Side-chain edits in a minibinder against Pontibacter phosphoribosylpyrophosphate synthetase

The binder covered a surface of Pontibacter phosphoribosylpyrophosphate synthetase where helices, strands and loops brought together hydrophobic side chains, threonines, exposed tyrosines and charged residues. The binder had 88 residues and met this surface with two helices, the second supplying most of the contacts. All structures and changes in binding described here were computed, and none was measured experimentally.

Target sequence: MPQYTTFSEAIRDMRERGFTRTFTIQQQELFCPDTGSSLPPERLTLVEHHRVQAPDTLEGEREVYGFRTDDNVLGLMTSTYAAYDPAGFAAVFERCRKGRS

Starting binder sequence: SRLRRLKMEAIRLQFMLIDLGGKIIHSVNVAEDKKREFNQAPRGETRRRRDLDIRIEGMEFLIKQQTLKFQKLLRQYIETLREIRRAS

Each variant was made from the best design so far, initially the starting binder, and compared with it. Edited residues always belong to the binder, and the partners they touched to the target.

1. The first variant had arginine in place of Lys23, which hydrogen-bonded to the target's Tyr84, and tyrosine in place of Phe61, which rested against Ile11, Arg15, Thr22, Leu76 and Thr78. Predicted affinity decreased sharply. No reliable pose emerged, so the contacts could not explain why such conservative edits fared poorly together.

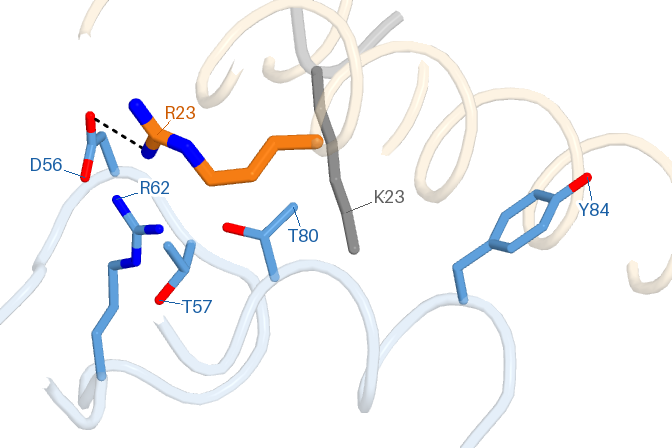
Arginine in place of Lys23, with the old side chain gray, the new one orange and target residues, including Glu-free neighbors Asp56, Thr80 and Tyr84, blue. These views use one predicted model apiece and draw its polar contacts as dashes; a bond that most other predictions lack is treated as absent in the text.

2. Leucine was put in place of Met16, which lay against Tyr84, and asparagine in place of Gln65, which hydrogen-bonded to Thr78 and the backbone of Phe23 and Thr78. The pair was predicted to be very damaging, leaving the binder's placement uncertain. The shorter asparagine may have held its amide out of reach of those partners.

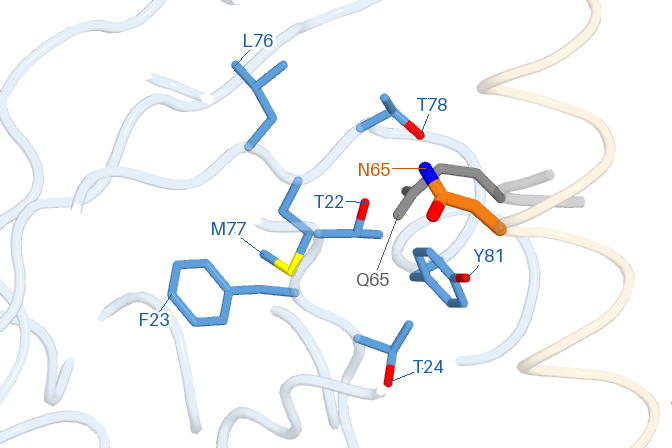
Asparagine in place of Gln65, with target Phe23, Met77 and Thr78.

3. Arginine went in place of both His26, which grazed Asp56, and Gly58, which lightly touched Phe7, Ser8 and Ile11. Computed binding went down steeply, with no dependable pose. A long, charged side chain may not have fitted where glycine faced the target's helix.

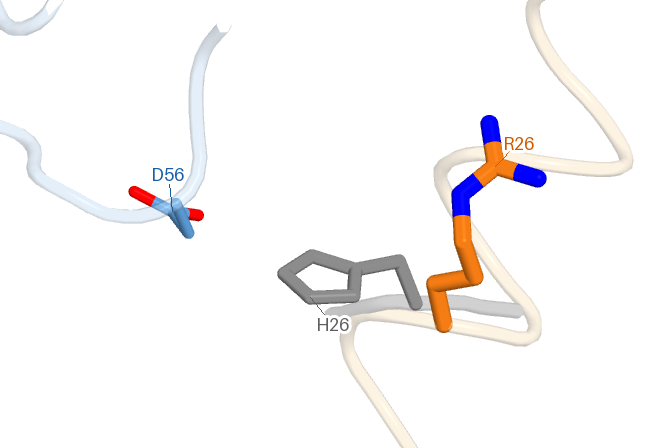
Arginine in place of His26 beside target Asp56, with the variant laid onto the earlier pose.

4. This variant carried valine in place of Leu20, a neighbor of Tyr84, and alanine in place of Leu62, which packed against the target's Phe7 and Arg62. The edits were expected to hurt greatly, and the complex could not be modelled with confidence. Both shortened a nonpolar side chain, plausibly leaving gaps at the interface.

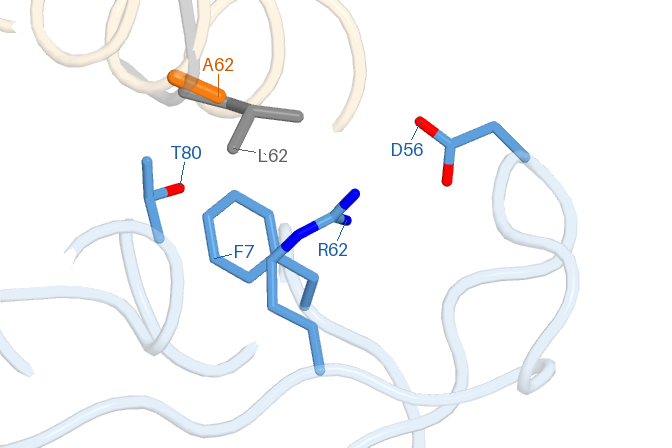
Alanine in place of Leu62 near target Phe7 and Arg62, with the variant laid onto the earlier pose.

5. Leucine in place of Phe61, which sat among Ile11, Leu76 and their neighbors, was combined with tyrosine in place of Lys64, which touched Thr22. The combination was predicted to be very harmful and gave no trustworthy pose. Leucine may have underfilled the ring's site, or tyrosine may have crowded its edge.

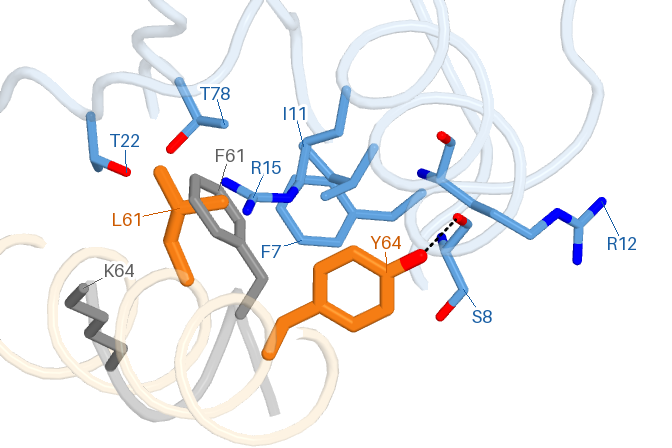
Leucine in place of Phe61 and tyrosine in place of Lys64, with target Ile11, Arg15 and Thr22.

6. Glycine was placed at the binder's position 23 in place of Lys23, the partner of Tyr84, with asparagine again in place of Gln65, the partner of Thr78. Predicted affinity decreased. The binder adopted a different pose, in which Gly23 only brushed Thr80 and Asn65 had no lasting contact. Losing polar anchors on both helices probably allowed the shift.

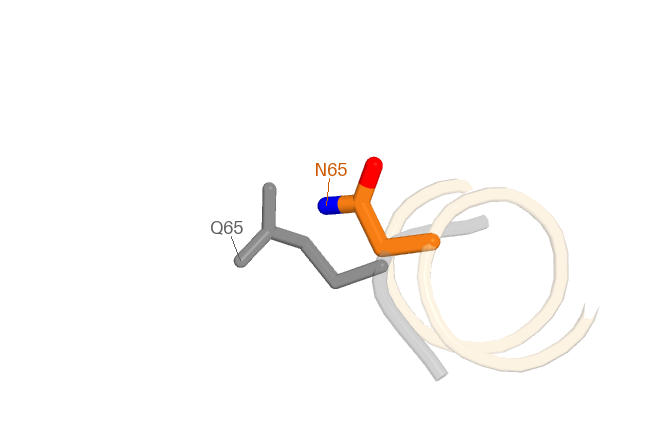
Asparagine in place of Gln65, with the old binder laid onto the new pose and no target residue near enough to draw.

7. Arginine in place of Lys23, next to Tyr84, was paired with glutamate in place of Gln65, next to Phe23 and Thr78. Computed binding went up greatly, and this became the best design so far. Arg23 kept the hydrogen bond to Tyr84 and added a salt bridge to Glu59. Glu65 formed a salt bridge with the target's Arg62, hydrogen-bonded to Thr78 and Thr80, and lay against Tyr81. The binder's His26 and Val30 also settled against the target loop beginning at Asp56. Complementary charges probably helped, although neither edit was tested alone.

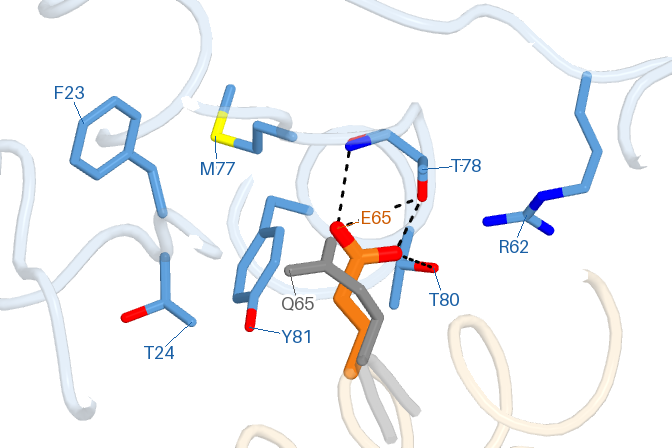
Glutamate in place of Gln65, with target Arg62, Thr78, Thr80 and Tyr81.

8. Phenylalanine went in place of Met59, which touched Asp56, and glutamine in place of Glu65, which paired with the target's Arg62. The variant was predicted to be severely damaging. Phe59 contacted Asp56 and Thr57, while Gln65 resumed its bond to the Phe23 backbone and lost Arg62, Thr80 and Tyr81. Those losses may have mattered, but so may the bulky ring against the loop.

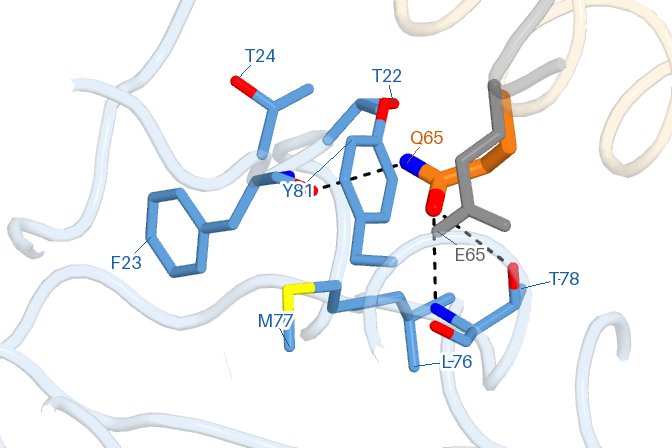
Glutamine in place of Glu65, with target Phe23, Thr78 and Tyr81.

9. The edits were tyrosine in place of Phe61, in the site around Ile11 and Leu76, and methionine in place of Lys69, which lay on Tyr81 and Tyr84 and formed a salt bridge with Asp85. Predicted affinity increased, and both were carried forward. Tyr61 kept only Ile11 and Leu76, Met69 packed against Thr80, Tyr81, Tyr84 and Asp85, and the binder's Lys64 gained a hydrogen bond to Thr22. An uncharged, flexible side chain may have suited the target's tyrosines. Arg23 and Tyr61, unfavorable together in variant 1, now coexisted, so their effect evidently depended on context.

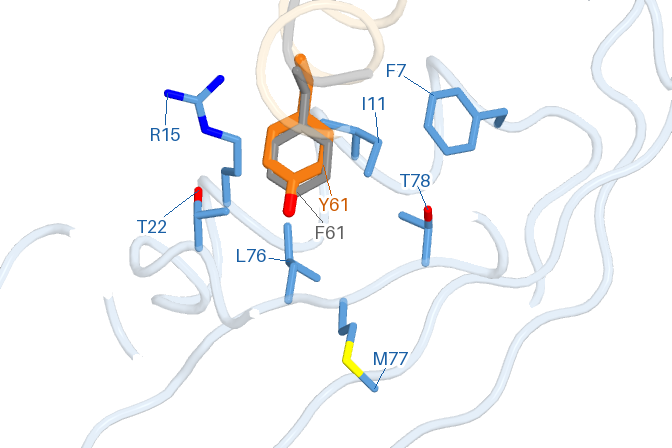
Tyrosine in place of Phe61, with target Ile11, Arg15 and Leu76.

10. Methionine was put in place of Arg5, which had no stable target contact, and lysine in place of Arg50, which lay near the like-charged Arg12. The pair was predicted to be harmless but offered no gain, and was not kept. Neither new residue held a contact, suggesting that both positions were peripheral.

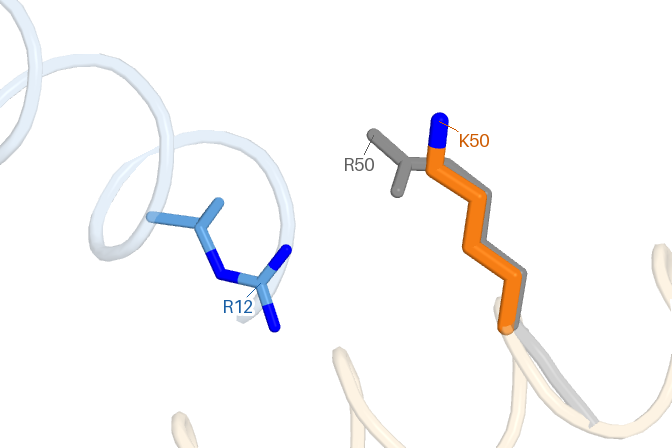
Lysine in place of Arg50, with target Arg12.

11. Phenylalanine in place of Tyr61, which touched Ile11 and Leu76, accompanied alanine in place of Glu65, which bonded to Arg62, Thr78 and Thr80. Computed binding was essentially unchanged, and the best design so far stood. Phe61 additionally reached Phe7, Thr22 and Thr78, while Ala65 touched only Tyr81. Broader ring packing may have offset the lost polar bonds; in any case, glutamate was dispensable in this setting.

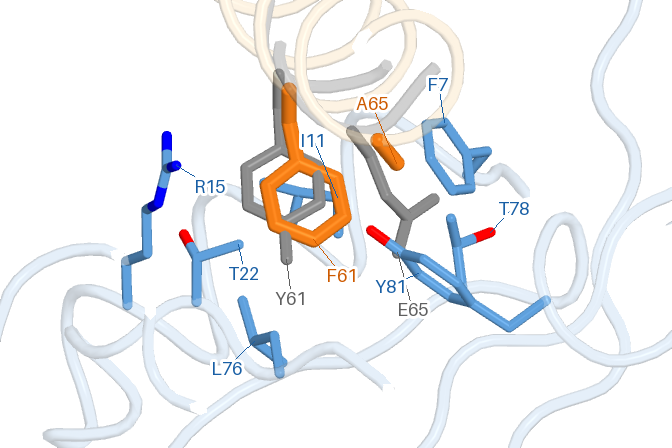
Phenylalanine in place of Tyr61 and alanine in place of Glu65, with target Phe7, Ile11, Leu76 and Tyr81.

12. This variant had lysine in place of Leu20, which leaned on Tyr84, and glutamine in place of Arg23, which bonded to Glu59 and Tyr84. The edits were expected to hurt. Both new residues still contacted Tyr84, but the salt bridge to Glu59 vanished, and the binder's Leu73 left Tyr84. The missing charge pair and looser packing around the tyrosine were both plausible causes.

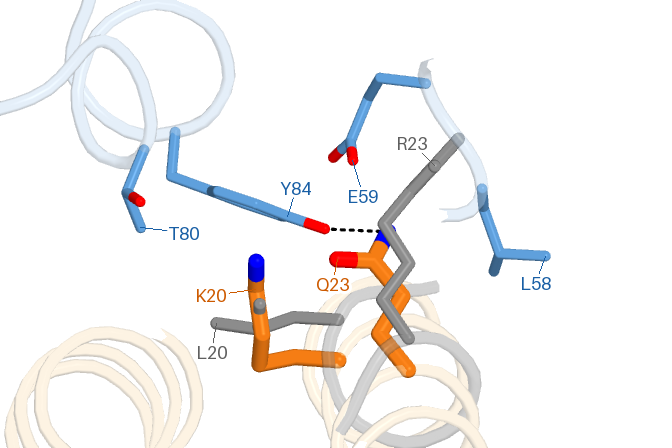
Glutamine in place of Arg23 and lysine in place of Leu20, with target Glu59 and Tyr84.

13. Phenylalanine went in place of Met16, beside Tyr84, and aspartate in place of Glu57, which formed salt bridges with Arg12 and Arg15. Both together were predicted to be tolerated, without benefit, and were not retained. Phe16 still met Tyr84, and Asp57 paired with Arg12 alone, which apparently sufficed.

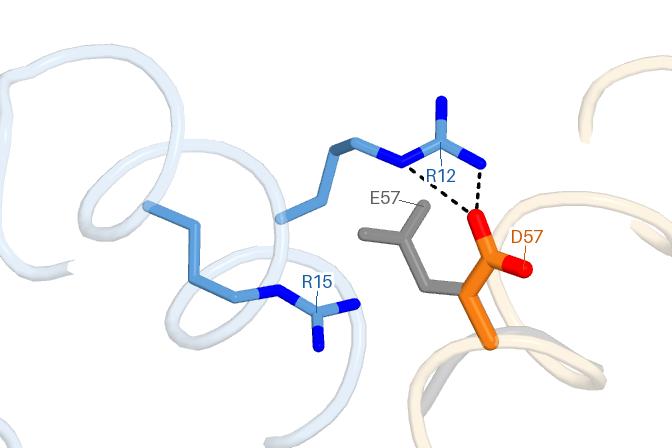
Aspartate in place of Glu57, with target Arg12 and Arg15.

14. Aspartate in place of Glu57, the partner of Arg12 and Arg15, was next joined by serine in place of Gly58, which skimmed Phe7 and Ser8. Predicted affinity stayed about level, so neither edit was adopted. Asp57 again held Arg12, and Ser58 fitted against Phe7, Ser8 and Ile11, indicating room for a small side chain.

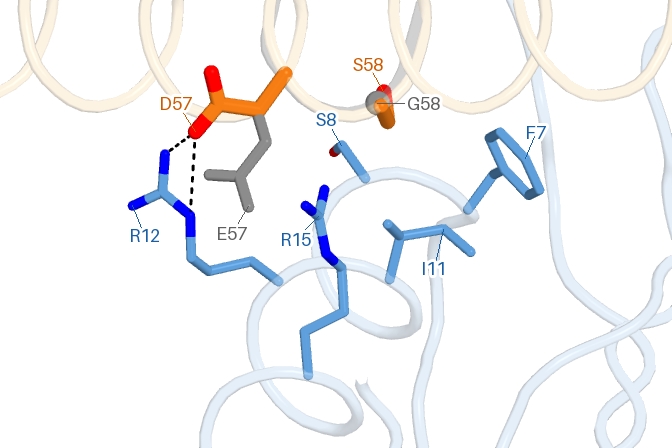
Aspartate in place of Glu57 and serine in place of Gly58, with target Phe7, Ser8, Ile11 and Arg12.

15. Phenylalanine was put in place of Ile54, which rested on Ser8 and Arg12, and glutamate in place of Arg55, which by now formed a salt bridge with Asp56. Computed binding went down. Phe54 lost Ser8, and Glu55 set a negative charge beside Asp56. Repulsion was a likely contributor, perhaps along with a poorer fit of the ring.

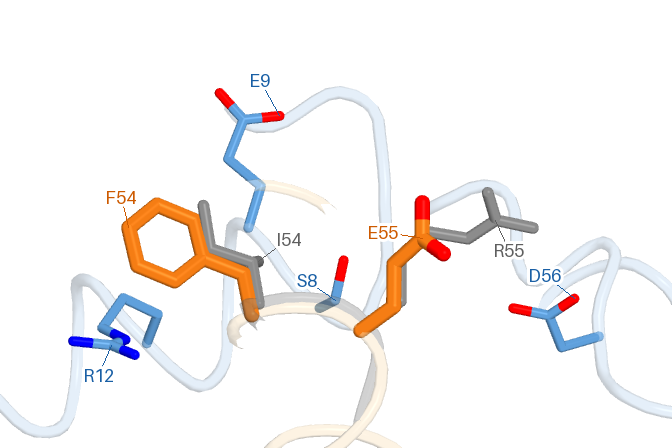
Phenylalanine in place of Ile54 and glutamate in place of Arg55, with target Ser8, Arg12 and Asp56.

16. Glutamine in place of Met59, which lay against Asp56, came with arginine in place of Leu62, which touched the target's Phe7 and Arg62. The pair was predicted to be harmful. Gln59 made only glancing contact. The new arginine paired with Glu59 but sat close to the target's own Arg62, whose salt bridge to the binder's Glu65 was lost. Its size and charge probably disturbed this junction.

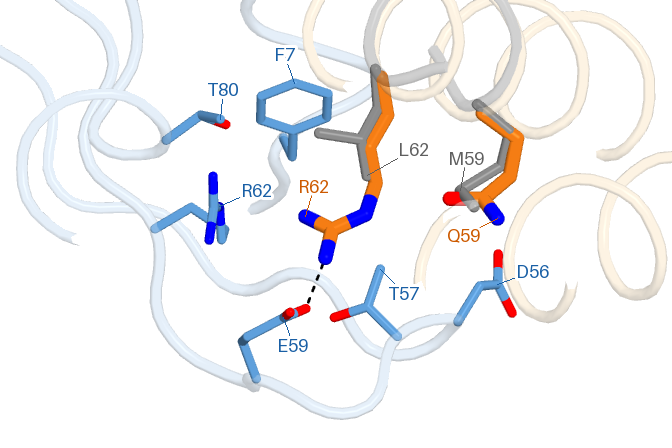
Arginine in place of Leu62 and glutamine in place of Met59, with target Phe7, Asp56, Glu59 and Arg62.

17. Lysine went in place of Glu57, which paired with Arg12 and Arg15, and phenylalanine in place of Leu62, next to the target's Phe7 and Arg62. Predicted affinity decreased. Lys57 found no steady partner, and Phe62 kept leucine's contacts while adding Thr57. The binder's Asp53 and Glu65 lost their salt bridges to Arg12 and Arg62, respectively. Charge reversal and crowding may each have contributed.

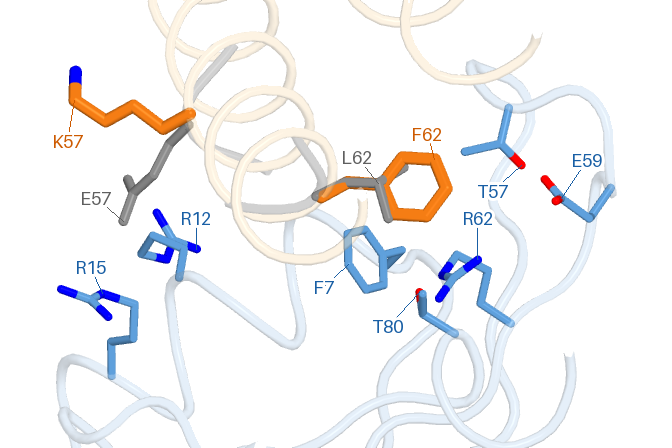
Phenylalanine in place of Leu62 and lysine in place of Glu57, with target Phe7, Arg12, Arg15 and Arg62.

The best design overall was variant 9, with arginine in place of Lys23, tyrosine in place of Phe61, glutamate in place of Gln65 and methionine in place of Lys69. Its predicted affinity was far above that of the starting binder, and its interface was modelled with confidence.

Final binder sequence: SRLRRLKMEAIRLQFMLIDLGGRIIHSVNVAEDKKREFNQAPRGETRRRRDLDIRIEGMEYLIKEQTLMFQKLLRQYIETLREIRRAS

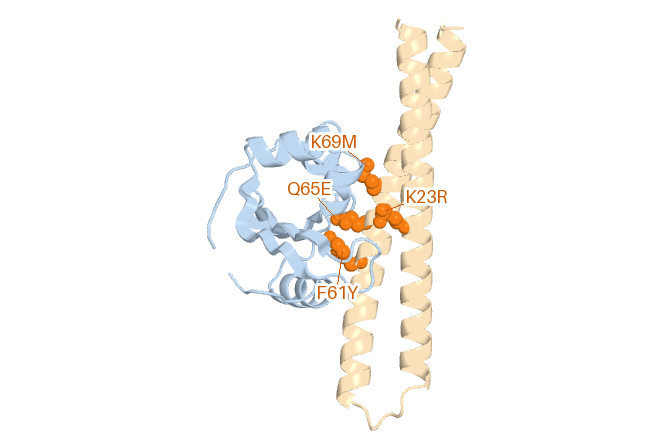
The final complex, with the target pale blue, the binder pale orange and the side chains that differ from the start as orange spheres.

Since edits came in pairs, preferences at single positions remain inferences. The predictions favored a nonpolar core: an aromatic ring at binder position 61 against the target's Ile11 and Leu76, leucine at 62 against Phe7, and a small residue at 58. They also favored covering the target's Tyr81 and Tyr84 with methionine at 69, supported at Tyr84 by hydrophobic residues at 16, 20 and 73.

Around this core, they favored complementary charge: an acidic residue at binder position 57 facing the target's Arg12, arginine at 23 facing Glu59, and arginine at 55 facing Asp56. Glutamate at 65 suited the target's Arg62, Thr78 and Thr80, although alanine was tolerated alongside Phe61. The predictions argued against variants with reversed charge at 55 or 57, a long side chain at 58, a smaller or larger residue at 62, asparagine at 65, or substitutes for Leu20 or Met59 of the kinds tried.